Researcher: The target is the transcription factor Pcc1 from Heimdallarchaeum.

Target sequence: MIDGIEFTSRISFEDENTCKIIADSLEIETKNLVNDRAVVTINVDKKDLFLLIKAKDSVSARAAMNSYLKLIDVSLKVLQKTTEE

Starting nanobody, numbered sequentially along the chain: EVQLVESGGGLVQPGGSLRLSCAASGRGFSDYSMAWFRQAPGQEREFVAGISGSGILLLYADSVRGRFTNSRDNSKNTLYLQMNSLRAEDTAVYYCAAGLNLSLLQMDDRSKYDYWGQGTLVTVSS

Folding the sequences together gives this model.
């Protein structure tokens, strides 16, 4: 039986400002999520975002990762739209 | 009004470890972004590590990344800095600072922090 899962994802952006803007957006959405089964930390290093997920089981780990990847994708599309206009 | 008191400073050998604490008083600790700054003699106060009010967002200065870990316990109104692999260059007075709801673009800017502790001295010497 799995007693816990911890993994880190590295997401690289074109520049530091984009990375920080996306990270700030993720924190806002994280505060609105109720997830007692996974803990998330976001560490920013220049243009890189490190998403650390600590979960009790594989279902929670997958759910958390999927949620954050979707949030990043949506946030990038919004940012690209405002930049292109 | 927020009052901040640092503790845990001391003398340690190179390669050693030390844990700093910052006890906060007042209400609304979780609304404050928190940071550690440090000042060596003859230098300006420089950013070391920052953490958002929720504890979710972390930012580190290049000189400490991978060696220092910033964390907070909002139930205890306390900020922590775990310092590993200490070097002589880490010798400084370390200050705890609080700023209301700062973005990552603001987190390393000392002018954005309204409340400061008195500092705790860390000396790394062989």
């Amino acid at each position: 039986m799995i007693d816990g899962i911890e993994f880190t994802s590295r997401i690289s952006f074109e520049d530091e400002n984009t990375c920080k803007i996306i990270a700030d957006s993720l924190e806002i959405e994280t505060k609105n999520l109720v997830n007692d089964r996974a803990v998330v930390t976001i560490n920013v290093d220049k243009k890189d975002l490190f998403l650390l997920i600590k979960a009790k089981d594989s279902v929670s780990a997958r759910a958390a990762m999927n949620s954050y990847l979707k949030l990043i994708d949506v946030s990038l599309k919004v940012l690209q739209k405002t930049t292109e206009e | 009004e927020v009052q901040l008191v640092e503790s845990g400073g001391g003398l340690v050998q190179p390669g050693g470890s030390l844990r700093l604490s910052c006890a906060a008083s007042g209400r609304g600790f979780s609304d404050y972004s928190m940071a550690w700054f440090r000042q060596a003699p003859g230098q300006e106060r420089e950013f070391v590590a920052g953490i958002s009010g929720s504890g979710i967002l972390l930012l580190y200065a290049d000189s400490v990344r991978g060696r220092f870990t910033n964390s907070r316990d909002n139930s205890k109104n306390t900020l922590y800095l775990q310092m590993n692999s200490l070097r002589a260059e880490d010798t400084a007075v370390y200050y705890c600072a609080a700023g209301l709801n700062l973005s990552l673009l603001q987190m390393d800017d000392r002018s954005k922090y309204d409340y400061w502790g008195q500092g705790t001295l860390v000396t790394v010497s062989s």

Modeller: All structures and binding changes here are computed predictions, not experimental observations.

Researcher: The first trial is S54T, in the binder's CDR2. What happens?

Modeller: It is predicted to be harmless, with no real gain. Ser54 hydrogen-bonds to the target's Glu27, on a helix. Threonine keeps the hydroxyl and the bond, and its extra methyl group adds contact with Glu27 and Lys31. That contact seems to count for little, and the starting design remains the current lead.

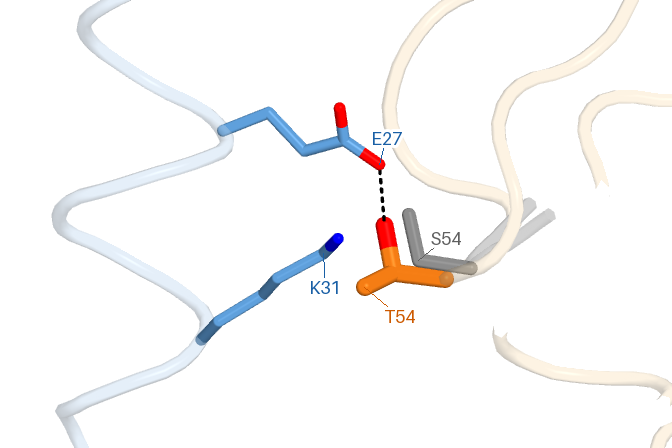
S54T beside the target's Glu27 and Lys31, with the old side chain gray, the new one orange and target residues blue. These views use one predicted model apiece and draw its polar contacts as dashes; the text counts only contacts that most of the models share.

Researcher: What about L58M, also in CDR2?

Modeller: This replacement is predicted to be harmful. Leu58 pairs its backbone with Ile42 and Val44 on a target strand and rests against Asn43. Methionine preserves all that and also reaches Thr41, while the binder's Ser54 gains contact with Lys31. The contacts do not explain the setback, though a more flexible side chain may cost more to hold still. Leucine stays.

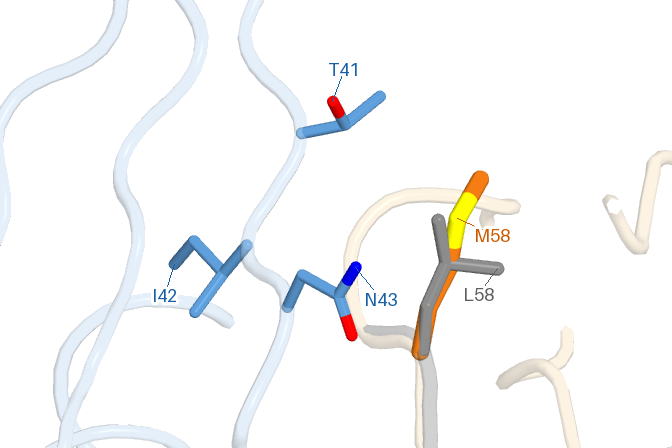
L58M with the target's Thr41, Ile42 and Asn43.

Researcher: And I56L, in the same loop?

Modeller: I56L is predicted to be helpful. Ile56 lies against the target's Glu27, Thr30 and Ile42, with a backbone hydrogen bond to Ile42. Leucine keeps the Ile42 interactions but trades Glu27 and Thr30 for Leu26, Val40, Thr41 and Tyr68. The binder's Ser54 also gains a backbone hydrogen bond to Glu27. Branching farther from the backbone probably lets leucine settle into this largely hydrophobic patch between helices and strand. This design becomes the current lead.

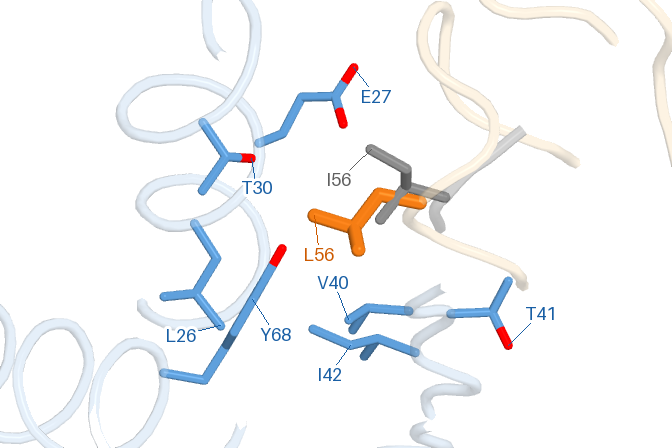
I56L among the target's Leu26, Glu27, Thr30, Val40, Thr41, Ile42 and Tyr68.

Researcher: How does L105F fare, over in CDR3?

Modeller: The prediction is that it is helpful. Leu105 touches only the target's Lys20, whereas phenylalanine spreads across Asn17, Lys20 and Ile21 on the helix. A broad ring can cover both isoleucine and the hydrocarbon stretch of lysine, which plausibly accounts for the gain. The current lead now carries I56L+L105F.

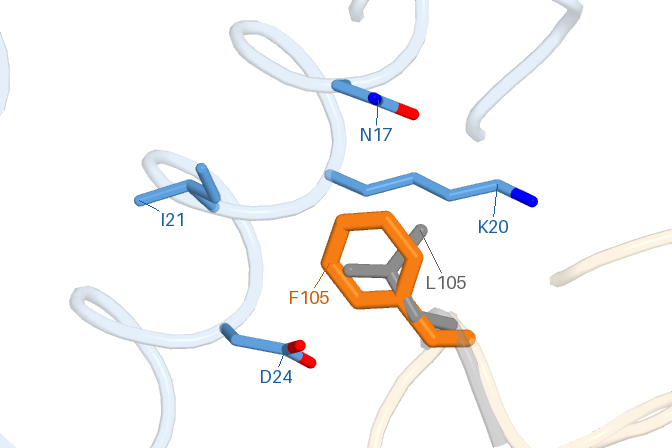
L105F with the target's Asn17, Lys20, Ile21 and Asp24.

Researcher: Back in CDR2, what does G55D do?

Modeller: It is predicted to be harmful. Glycine and aspartate alike only graze the target's Thr41. Nearby, the binder's Ser54 and Leu56 gain contact with Glu27, and Leu58 with Asn43, so lost contacts are no explanation. The loop may need glycine's backbone freedom, or a negative charge may be unwelcome near this acidic surface. Gly55 is retained.

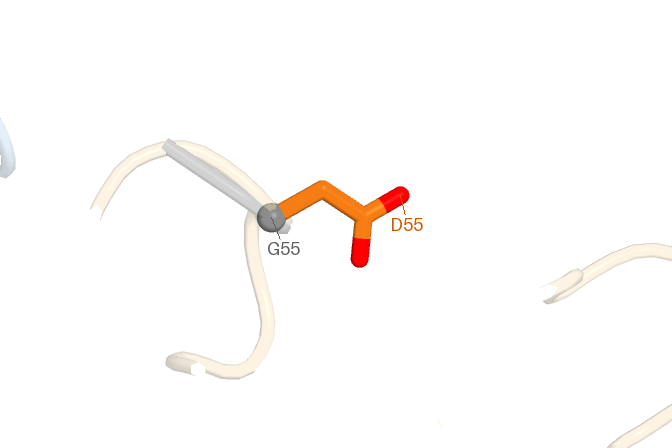
G55D, with no target residue close enough to be drawn.

Researcher: What if S54T is made on the current lead?

Modeller: Once again it is predicted to be harmless. Ser54 now bonds to the target's Glu27 through both backbone and side chain. Threonine does likewise and leans on Glu27 and Lys31 as well. In both backgrounds, the shared hydroxyl appears to matter more than the added methyl. Serine stays.

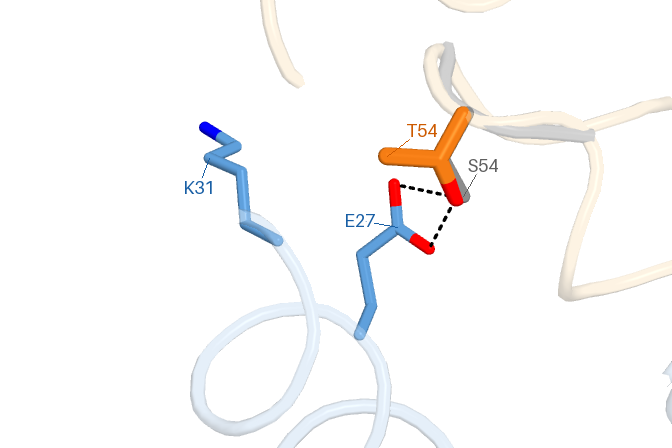
S54T with the target's Glu27 and Lys31.

Researcher: What comes of L56F?

Modeller: Phenylalanine here is predicted to be harmful. It retains leucine's contacts with the target's Leu26, Val40, Ile42 and Tyr68, along with the backbone bond, but exchanges Thr41 for Glu27 and Thr30. The binder's Ser54 loses its backbone bond to Glu27, although Leu58 gains contact with Asn43. These changes partly echo the isoleucine arrangement, suggesting that shape matters more than hydrophobic bulk. The current lead keeps Leu56.

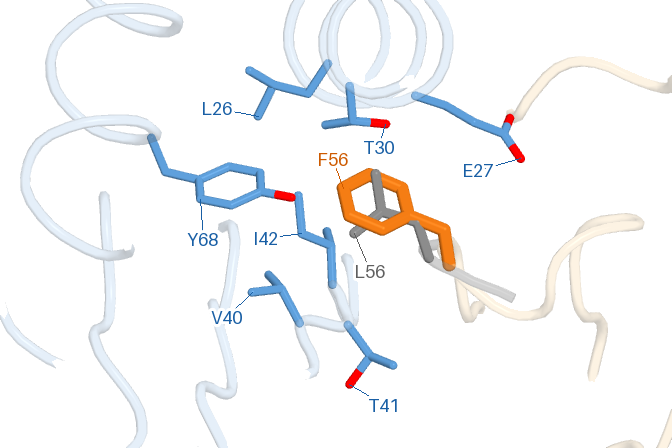
L56F among the target's Leu26, Glu27, Thr30, Val40, Thr41, Ile42 and Tyr68.

Researcher: How about L104V, in CDR3?

Modeller: That trial is predicted to be harmless, though no improvement. Leu104 spans the target's Lys20, Ala23 and Asp24 on the helix and Val44 on the strand, with a backbone hydrogen bond to Asp24. The shorter valine lets go of Ala23 and Val44 but holds the rest. Leucine's extra reach therefore looks dispensable. The current lead is unchanged.

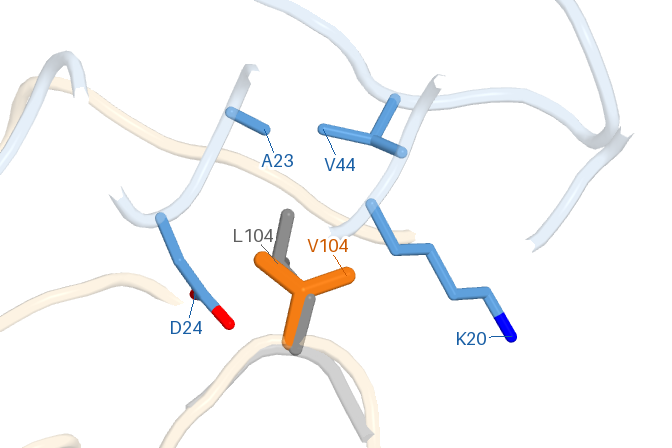
L104V with the target's Lys20, Ala23, Asp24 and Val44.

Researcher: What is the result of L57A, in CDR2?

Modeller: The replacement is predicted to be harmful. Leu57 sits against the target's Ala23, Glu27 and Ile42, bridging helix and strand. Alanine loses Ala23 and scarcely reaches the other two. It probably leaves a gap where leucine buries nonpolar surface, and it is not carried forward.

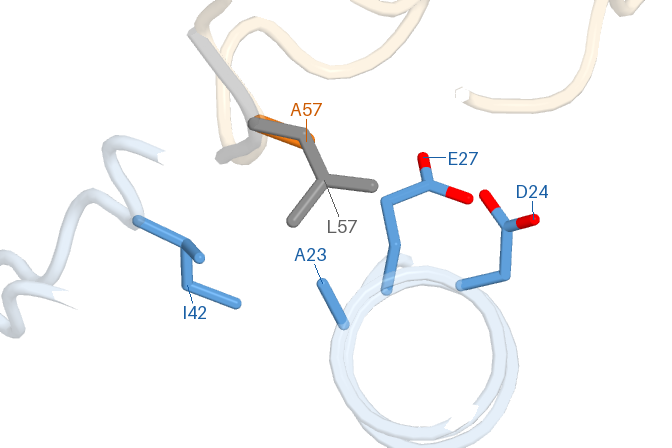
L57A with the target's Ala23, Asp24, Glu27 and Ile42.

Researcher: And L57Y at the same position?

Modeller: Tyrosine is predicted to be very harmful. The model cannot place this variant on the target with confidence, so there are no reliable new contacts to compare. One inference is that the space leucine fills by the target's Ala23, Glu27 and Ile42 cannot accept a large ring tipped with a hydroxyl. Leu57 remains.

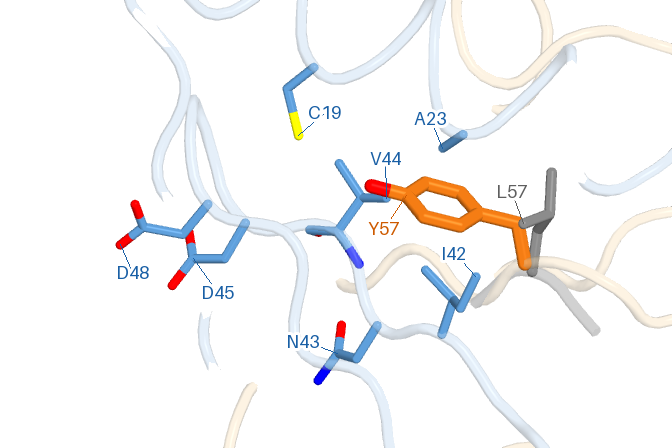
L57Y, with the variant laid onto the earlier design's pose, near target residues including Cys19, Ala23, Ile42 and Val44.

Researcher: Returning to CDR3, what does L104N give?

Modeller: L104N is predicted to be strongly harmful. Asparagine makes no lasting contact with the target, giving up leucine's hold on Lys20, Ala23, Asp24 and Val44. The binder shifts position: its Ser54 loses the backbone bond to Glu27, and its Leu56 leaves Leu26 and Val40. Since the smaller valine is tolerated, polarity is a likelier cause than size. The current lead keeps Leu104.

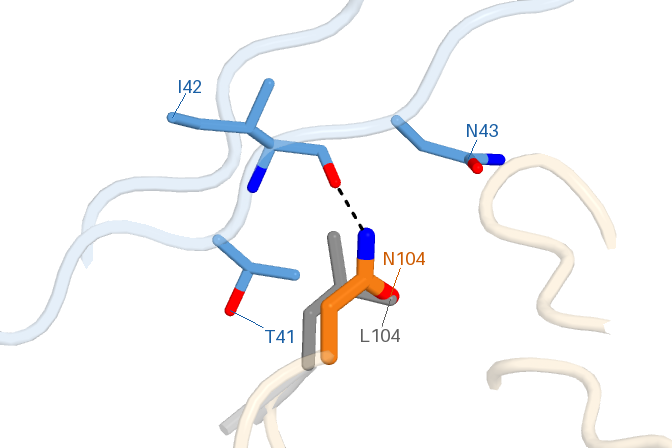
L104N, with the old binder laid onto the new pose, near the target's Thr41, Ile42 and Asn43.

Researcher: Next door, how does F105W do?

Modeller: It is predicted to be harmless, about level with the current lead. Tryptophan covers the target's Asn17, Lys20 and Ile21, as phenylalanine does, and adds a hydrogen bond to Asn17. Elsewhere, the binder's Asp31 forms a salt bridge with the target's Lys31. These polar additions bring no clear benefit, perhaps because water competes for them. Either ring appears to suit the site, and Phe105 stays.

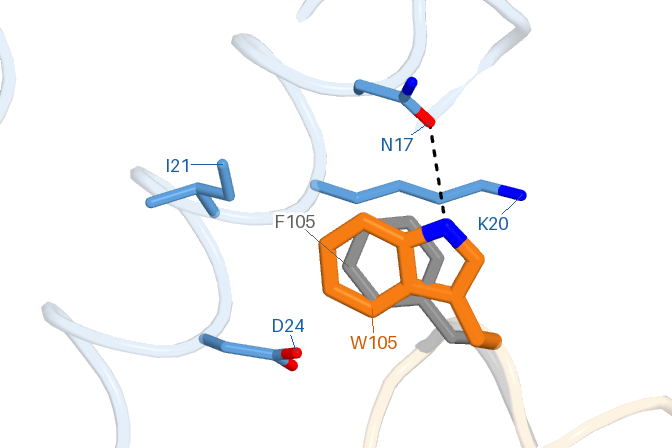
F105W with the target's Asn17, Lys20, Ile21 and Asp24.

Researcher: What about L59F, in CDR2?

Modeller: This trial is predicted to be harmless too. Leu59 touches the target's Val44, and phenylalanine keeps that contact while extending to Lys20. There seems to be room for a ring but little reward for it, so the current lead retains leucine.

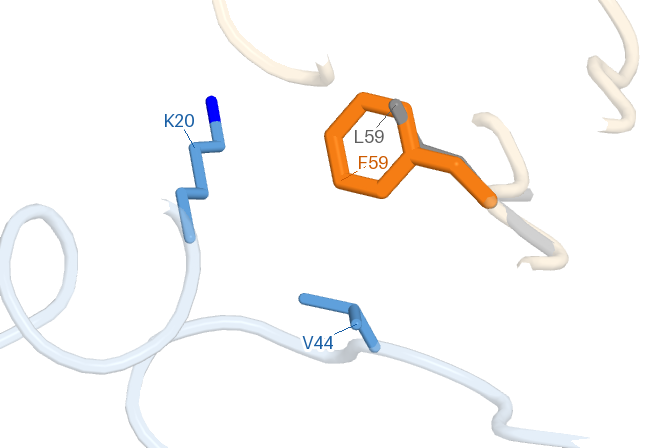
L59F with the target's Lys20 and Val44.

Researcher: What does S52R do in that loop?

Modeller: Arginine is predicted to be severely harmful. Ser52 hydrogen-bonds to the target's Glu27, while arginine forms salt bridges with both Asp24 and Glu27. The charges match, but the neighbours suffer: the binder's Ser54 loses its backbone bond to Glu27, and Leu56 slips from Leu26 and Val40 toward Thr30. The long side chain probably pushes the loop out of its close fit. Serine is kept.

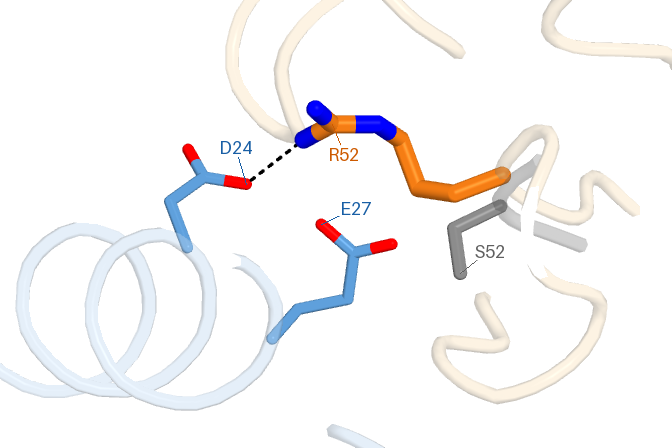
S52R with the target's Asp24 and Glu27.

Researcher: And what happens with L57K?

Modeller: The prediction is that it is very harmful. Lysine keeps leucine's contacts with the target's Ala23 and Glu27 and adds contact and a salt bridge with Asp24, while the binder's Leu56 picks up Glu27. However, position 57 no longer touches Ile42. The salt bridge may not repay that loss and the cost of partly burying a charge. Taken with alanine and tyrosine, this suggests a site suited to a medium-sized nonpolar side chain. Leu57 stays.

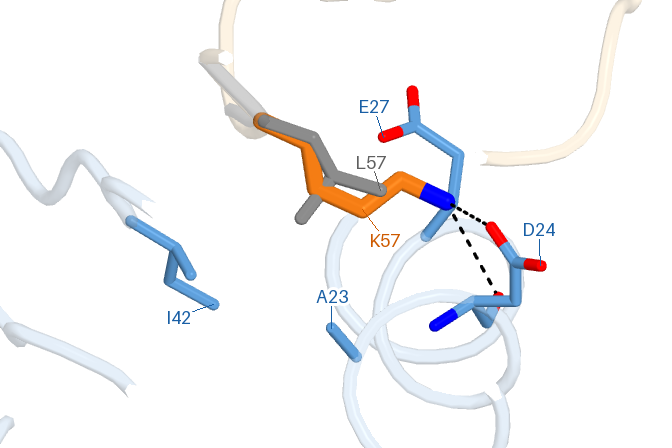
L57K with the target's Ala23, Asp24, Glu27 and Ile42.

Researcher: How does S103N turn out, in CDR3?

Modeller: It is predicted to be highly harmful. Ser103 only brushes the target's Asp24, and asparagine has no consistent target contact. So faint a contact does not explain so large a drop. Serine might help shape the loop that presents the binder's Leu104 and Phe105, but that is conjecture. The replacement is not kept.

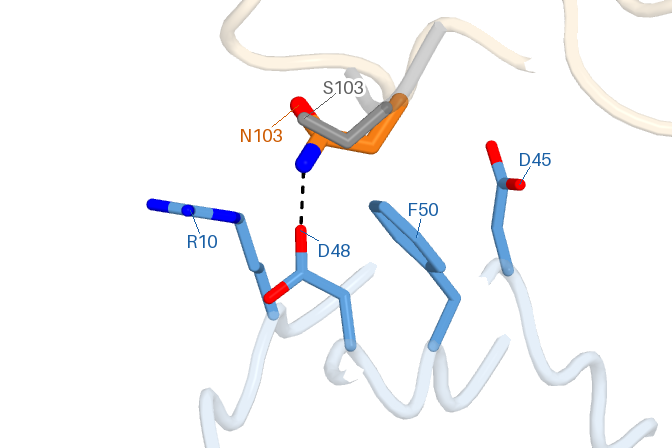
S103N, with the old binder laid onto the new pose, near the target's Arg10, Asp45, Asp48 and Phe50.

Researcher: Which design is best overall?

Modeller: The one carrying I56L+L105F. It is predicted to bind far better than the starting nanobody, and its interface is modelled with confidence.

Final sequence: EVQLVESGGGLVQPGGSLRLSCAASGRGFSDYSMAWFRQAPGQEREFVAGISGSGLLLLYADSVRGRFTNSRDNSKNTLYLQMNSLRAEDTAVYYCAAGLNLSLFQMDDRSKYDYWGQGTLVTVSS

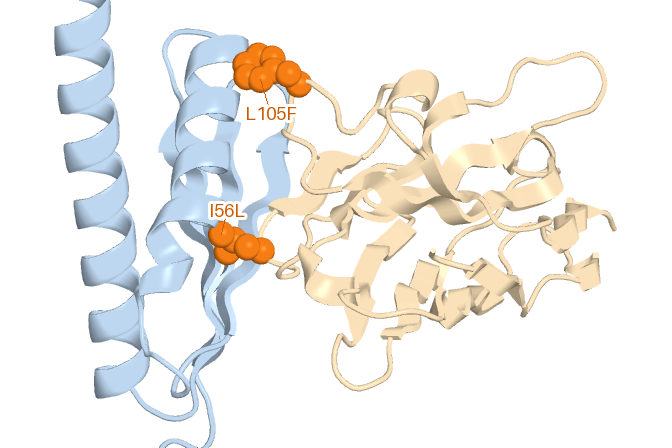
The whole final complex, with the target pale blue, the binder pale orange and the side chains that differ from the start as orange spheres.

Researcher: So what does this target want from a binder?

Modeller: The predictions favor well-fitted nonpolar side chains across its helix and neighbouring strand. In CDR2, that means leucine at 56, against the target's Leu26, Val40 and Tyr68, and leucine at 57, between Ala23 and Ile42. The backbones of binder residues 56 and 58 pair with the strand, with leucine preferred to methionine at 58. Position 59 accepts leucine or phenylalanine. In CDR3, position 104 takes leucine or valine, and 105 favors an aromatic ring over the target's Asn17, Lys20 and Ile21.

Small hydroxyl-bearing residues suit the target's Glu27: serine at binder position 52, and serine or threonine at 54. The framework adds contacts that these trials leave untested, with Tyr60 against the target's Asn43, and Asp62 and Arg65 forming salt bridges to its Lys46 and Asp45, respectively.

The predictions argue for keeping the binder's Gly55 and Ser103, and against aromatic rings at 56 or 57, shrinking 57, or making 104 polar. They also disfavor long, positively charged side chains at 52 or 57, where salt bridges to the acidic helix come at the expense of nonpolar contacts.